Substitutions in a minibinder against an antibiotic biosynthesis monooxygenase

A tyrosine on a strand near the target's C-terminus is the most distinctive residue of this site. Around it lie a proline-rich loop and a helical surface of mixed polar and nonpolar side chains. The target is an antibiotic biosynthesis monooxygenase from Gammaproteobacteria, and the binder is a helical protein of 77 residues.

Target sequence: MAVHVLLESKIKSGQADQAIAFIQQNLDNVRSFDGCSQVKVLFDEPKQTMLFDEIWNSPDHHQRYIESISKSGVMATLVGFLEAPPTVSYLYPSAL

Starting binder: LVEKLIEVEKNPELLTIYRIIYYSRKEYRENGIIKYSEEELMEYAYELMILAEKAKKGDKKAKKEFLELWRKVLSGQ

This is the structural model for those sequences.
Amino acid sequence: MAVHVLLESKIKSGQADQAIAFIQQNLDNVRSFDGCSQVKVLFDEPKQTMLFDEIWNSPDHHQRYIESISKSGVMATLVGFLEAPPTVSYLYPSAL
Amino acid sequence: LVEKLIEVEKNPELLTIYRIIYYSRKEYRENGIIKYSEEELMEYAYELMILAEKAKKGDKKAKKEFLELWRKVLSGQ
Repeated sequence: MAVHVLLESKIKSGQADQAIAFIQQNLDNVRSFDGCSQVKVLFDEPKQTMLFDEIWNSPDHHQRYIESISKSGVMATLVGFLEAPPTVSYLYPSAL
Repeated sequence: LVEKLIEVEKNPELLTIYRIIYYSRKEYRENGIIKYSEEELMEYAYELMILAEKAKKGDKKAKKEFLELWRKVLSGQ
């Protein structure tokens, strides 16, 4: 069963445009990664809070992606725009 | 260790922080090797996760402690 992955972050003051540009350069990579079927990037109005709304085939597929970008340095660069590492939640569809 | 791995799989934030610190340490980036045990790194990741949760709720002392530990862990100390 697919997993919905929510990653929430706070962007450092004044760095929203740079963070967005970096994310744009990397969206094709995440969207094409094995097991990824959706990535939406959402912001609050001031672009201080950022949410990745993702769907993956399994928690393991998502963690393989996290490991890949951690090895490559992409994650370190992304976290450099943030106040802290993102929070991560795994949510599953319900009958509701 | 196996129990800790099961808890990490059930706690994706913890696993994510662990992977970030595992691969972002200076010695890994320069040499491809991490000398410290997985348990030591997992303990750091857990502590960071707890501090981050408190900081999100407005705990300024926890935010300061988080940043200090984060810098220490990433520097390879």

All structures and changes in binding described here are predicted, not measured.

At the start, the binder's second helix runs from the target's Tyr90 past Gln63, Ile66 and Glu67 to Met75, while its fourth helix rests against the target's Ala84 and Pro85. Each variant is built on the best design so far, called the template, and compared with it.

1. The predicted affinity conferred by E13S trails that of the template. The binder's Glu13, in the second helix, only grazes the target's Val88, yet with serine the complex cannot be modelled reliably. Serine is shorter, uncharged and less favorable to a helix, but so faint a contact does not explain the loss. The starting design remains the template.

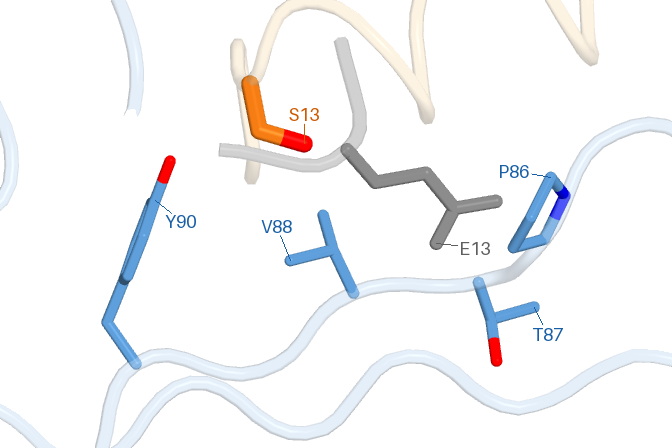
E13S near the target's Pro86, Thr87, Val88 and Tyr90, with the old side chain gray, the new one orange and target residues blue. Dashes in these pictures mark polar contacts in a single prediction; the description keeps to bonds found in a majority of the models.

2. Bottom line on Y28W: improved binding is predicted. Neither tyrosine nor tryptophan at this second-helix position touches the target consistently. Instead the binder shifts, bringing its Val8 against the target's Pro59, Gln63 and Tyr90. The larger ring may therefore act indirectly, by changing how the helix sits. Y28W is carried forward.

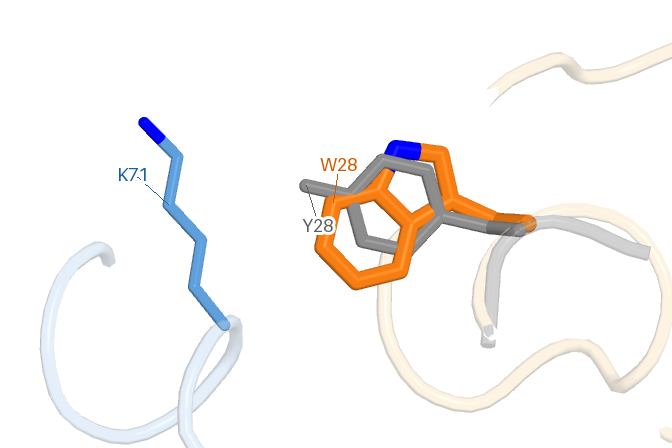
Y28W with the target's Lys71.

3. On the matter of K63L, modelled binding suffers greatly. The binder's Lys63, in the fourth helix, forms a salt bridge with the target's Glu83. Leucine cannot pair with a carboxylate, and the variant finds no dependable placement. The charge pair may help hold this helix against the target's loop, and lysine stays.

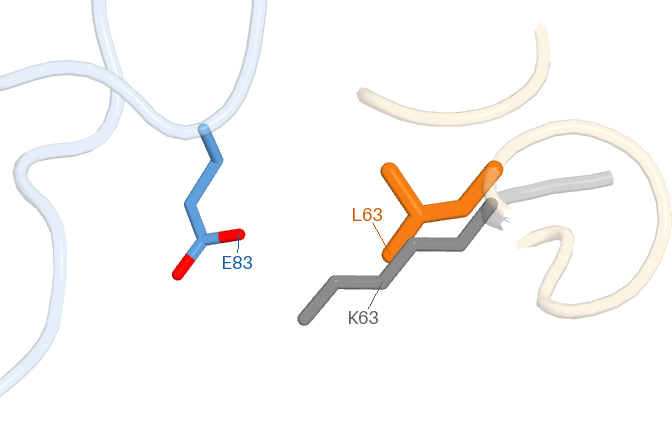
K63L beside the target's Glu83, with the variant laid onto the earlier design's pose.

4. The E9K/P12M variant is predicted to show much weaker binding than the template. The binder's Glu9, in a loop, lies against the target's Pro59, and its Pro12, early in the second helix, nestles against the target's Val88 and Tyr90. One substitution reverses a charge, while the other trades a rigid ring for a long, flexible chain. No convincing arrangement results. Either could be responsible, and both are dropped.

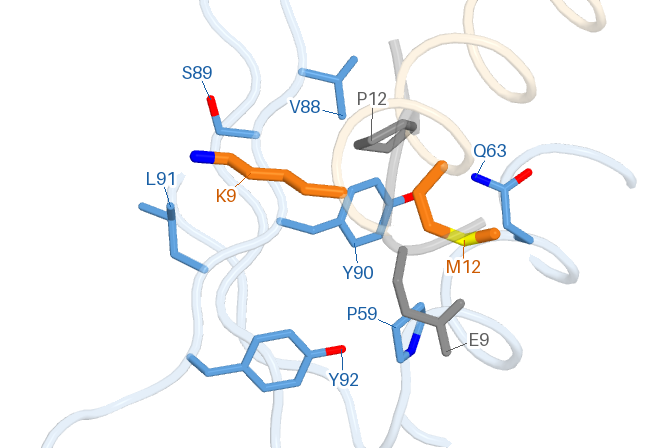
E9K/P12M near the target's Pro59, Gln63, Val88 and Tyr90.

5. Given K63A, the variant is expected to fall far short of the template in binding the target. The salt bridge from the binder's Lys63 to the target's Glu83 is again removed, and again the docking becomes uncertain. Alanine is small and suits a helix, so bulk is an unlikely cause. The shared result with leucine points to the missing charge, and Lys63 is retained.

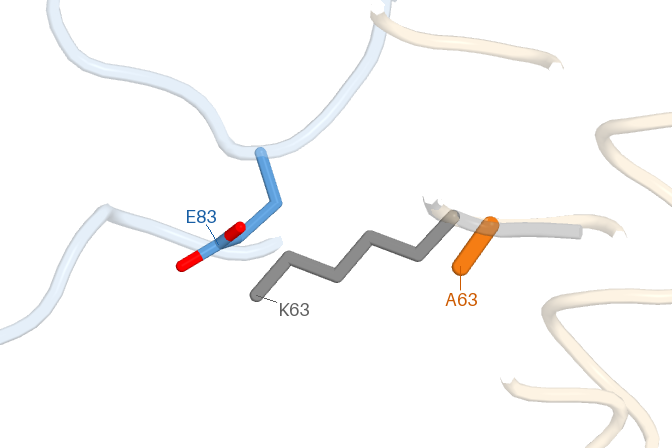
K63A beside the target's Glu83, with the variant laid onto the earlier design's pose.

6. The computed affinity with Y23H falls below that of the template. The binder's Tyr23, in the second helix, hydrogen bonds to the target's Glu67 and leans against that residue, Ser70 and Lys71. With histidine, no reliable complex emerges. Its smaller, more polar ring probably cannot cover the same surface while reaching the carboxylate, so tyrosine is kept.

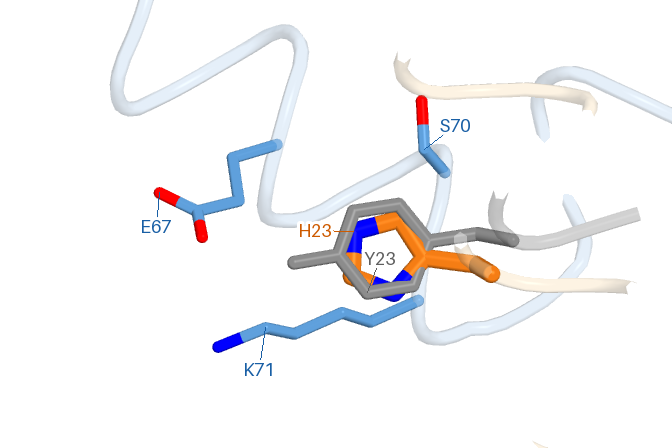
Y23H facing the target's Glu67, Ser70 and Lys71.

7. For L74E, the bottom line is greatly improved predicted binding. The binder's Leu74, in the fourth helix, has no lasting contact, whereas glutamate forms a salt bridge with the target's Lys12. The binder also shifts. Its Val8 leaves the interface, its Pro12 meets the target's Pro59 and makes a backbone hydrogen bond to Gln63, and its Glu13 hydrogen bonds to the backbone of the target's Tyr90. The new charge pair plausibly favors this seating, and L74E joins the template.

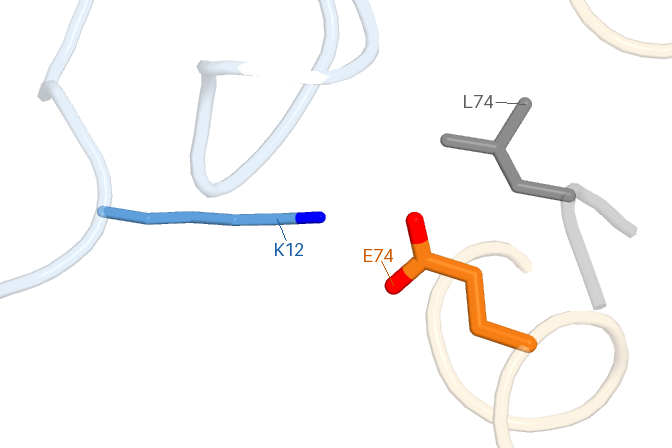
L74E and the target's Lys12, with the old binder laid onto the new pose.

8. As for W70G, predicted binding suffers severely. The binder's Trp70, in the fourth helix, covers a nonpolar patch formed by the target's Val79, Ala84 and Pro85. Glycine leaves it bare and may loosen the helix. The binder's Thr16 also loses touch with the target's Ile66, and its Arg19 gives up a hydrogen bond to Gln63. A new salt bridge from the binder's Arg71 to the target's Glu83 evidently cannot compensate, and tryptophan stays.

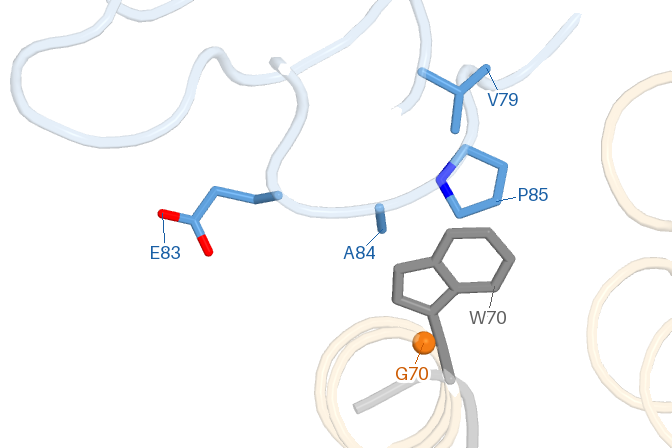
W70G over the target's Val79, Glu83, Ala84 and Pro85.

9. The L15P variant is expected to bind far more weakly than the template. The binder's Leu15 sits against the target's Gln63, which proline hardly reaches, and the binder's Thr16 and Arg19 both lose their hydrogen bonds to that glutamine. Proline lacks the backbone NH that a helix relies on, so it probably distorts this stretch of the second helix. The substitution is discarded.

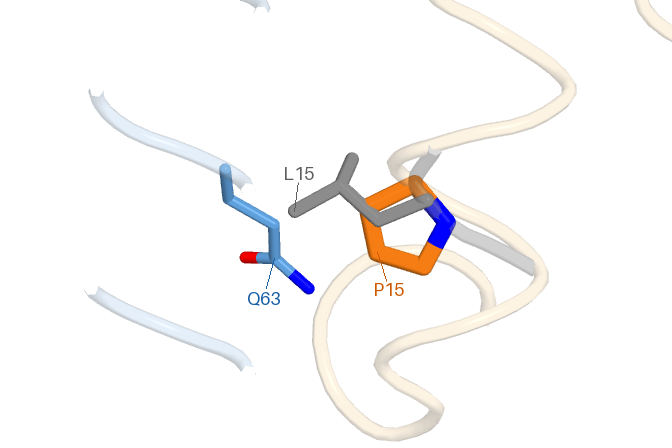
L15P next to the target's Gln63.

10. With E13M, the variant is predicted to fall well short of the template. The binder's Glu13 now lies along the target's Val88, Ser89 and Tyr90, hydrogen bonding to the backbone of the last. Methionine touches Thr87 instead, and the binder moves. Its Arg19 and Tyr23 gain contact with the target's Glu67, but its Pro12 loses Pro59 and Gln63, and its Thr16 loses Ile66. Since serine also fares poorly, a long polar side chain seems to suit this strand. Glu13 remains.

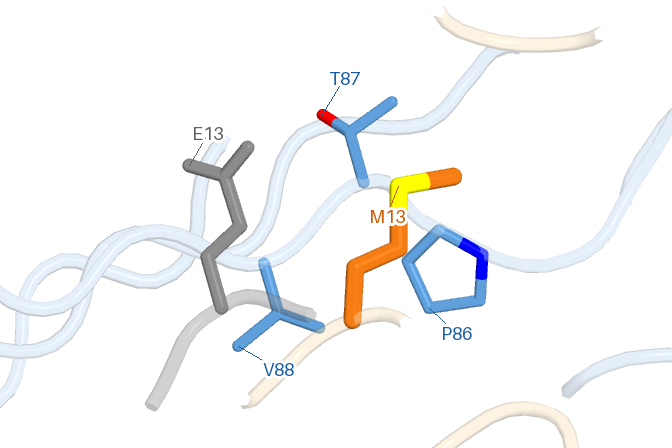
E13M near the target's Pro86, Thr87 and Val88, with the old binder laid onto the new pose.

11. The predicted affinity conferred by I20V roughly equals that of the template. At this second-helix position, both side chains fit against the target's Met75 and Pro86, and the variant adds a contact between the binder's Lys56 and the target's Thr87. Valine is also branched and nonpolar, so the missing methyl group apparently matters little. With no clear gain, isoleucine stays.

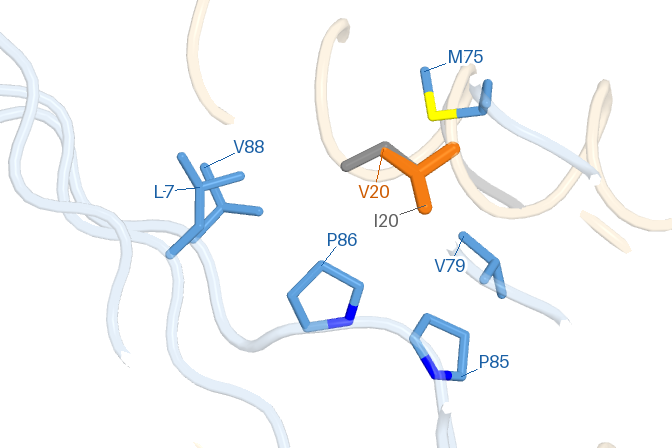
I20V among the target's Met75, Val79, Pro85 and Pro86.

12. Bottom line on R25L/E27Y: much better binding is expected. Both positions are in the second helix, and neither Arg25 nor Leu25 engages the target steadily. The binder's Glu27 touches the target's Ala76, while Tyr27 spreads across Gly73 as well, a surface whose small residues leave room for a flat ring.

Nearby contacts rearrange. The binder's Arg19 gains a hydrogen bond to the backbone of the target's Gln63, its Ile20 takes over Pro85 from its Ile21, and its Ser24 moves from Val79 to Ala76. Its Thr16 loses a hydrogen bond to the target's Tyr90. The ring offers a plausible explanation, but neither substitution is tested alone, so both are credited and carried forward together.

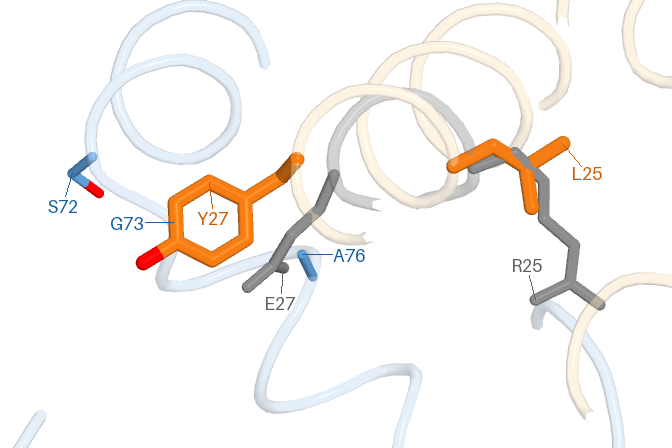
R25L/E27Y with the target's Ser72, Gly73 and Ala76.

13. On the matter of T16A, computed binding is essentially unaffected. The binder's Thr16, in the second helix, hydrogen bonds to the target's Gln63 and touches Ile66 and Val88, whereas alanine contacts Tyr90. Other contacts are traded: the binder's Lys56 gains a hydrogen bond to the target's Ser89, for example, while its Trp28 loses one to the backbone of Ala76. These exchanges, or alanine's preference for helices, may offset the missing hydroxyl. The template is unchanged.

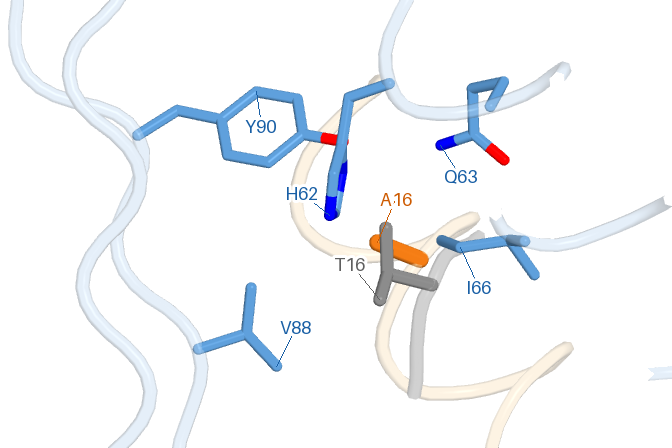
T16A amid the target's His62, Gln63, Ile66, Val88 and Tyr90.

14. The Y27F variant is predicted to show binding on par with the template. Phenylalanine covers the target's Gly73 and Ala76 just as tyrosine does, suggesting that the ring matters more than its hydroxyl. The binder's Thr16 regains the target's Tyr90, while its Arg19 and Trp28 lose hydrogen bonds to the target's backbone. Tyr27 is retained.

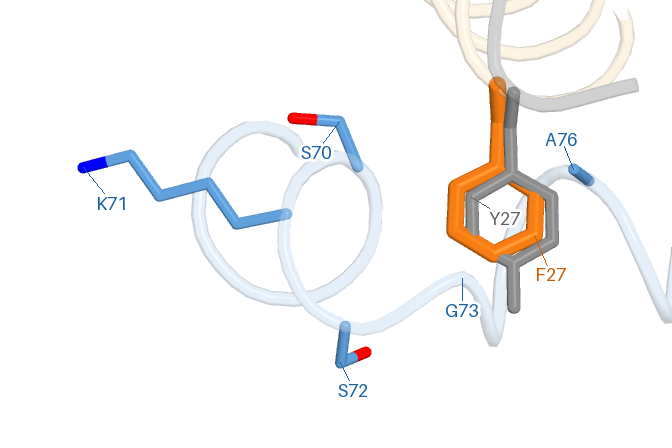
Y27F over the target's Ser72, Gly73 and Ala76.

15. Given L15F, the variant is expected to roughly equal the template in binding the target. Phenylalanine only brushes the target's Gln63, where the binder's Leu15 rests more fully. The binder's Arg19 exchanges its contacts with the target's Gln63 and Ile66 for a salt bridge with Glu67, and its Thr16 engages Tyr90. Proline weakens the same contact at position 15 with a far worse result, so an intact helix probably matters more than that contact. Leucine stays.

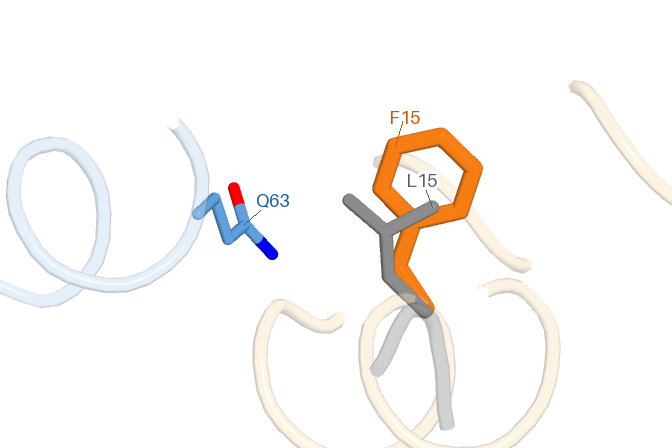
L15F next to the target's Gln63.

16. The modelled affinity conferred by E74D is about level with that of the template. Aspartate is shorter but keeps the salt bridge to the target's Lys12, suggesting that the charge counts for more than the exact reach. The binder's Ser24 gains contact with the target's Val79, and its Trp28 loses its packing against Ala76. Glu74 is kept.

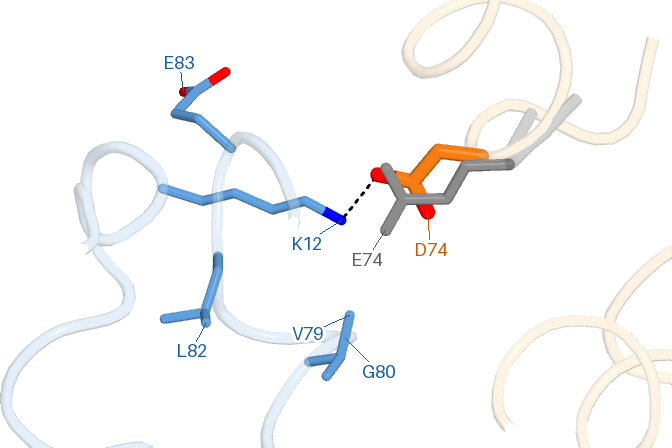
E74D near the target's Lys12, Val79, Gly80 and Glu83.

The best design overall is the variant from step 12, carrying R25L/E27Y/Y28W/L74E. It is predicted to bind far better than the starting design, with a confidently modelled interface.

Final binder: LVEKLIEVEKNPELLTIYRIIYYSLKYWRENGIIKYSEEELMEYAYELMILAEKAKKGDKKAKKEFLELWRKVESGQ

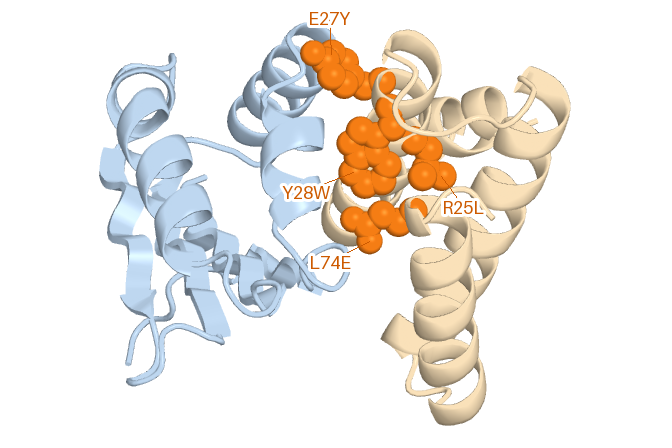
The whole final complex, with the target pale blue, the binder pale orange and side chains that differ from the start as orange spheres.

For this target, the predictions favor a binder that grips with its second and fourth helices. On the fourth, they favor an acidic side chain at position 74, glutamate or aspartate, facing the target's Lys12, and a large aromatic at 70 over the target's Val79, Ala84 and Pro85. Lysine is preferred at binder position 63, although its salt bridge with the target's Glu83 is not among the final contacts.

On the second helix, they favor glutamate at 13 along the target's strand, a branched nonpolar residue at 20 against Met75 and Pro86, and tyrosine over histidine at 23 near Ser70. Tyrosine or phenylalanine suits position 27 over the target's Gly73 and Ala76, at least alongside the binder's Leu25. Tryptophan is preferred at 28, where it ultimately contacts the target's Ala76 and Val79. Binder positions 15 and 16 allow some freedom, accepting phenylalanine and alanine respectively.

The predictions argue against proline at binder position 15, glycine at 70, leucine or alanine at 63, serine or methionine at 13, and the combination E9K/P12M.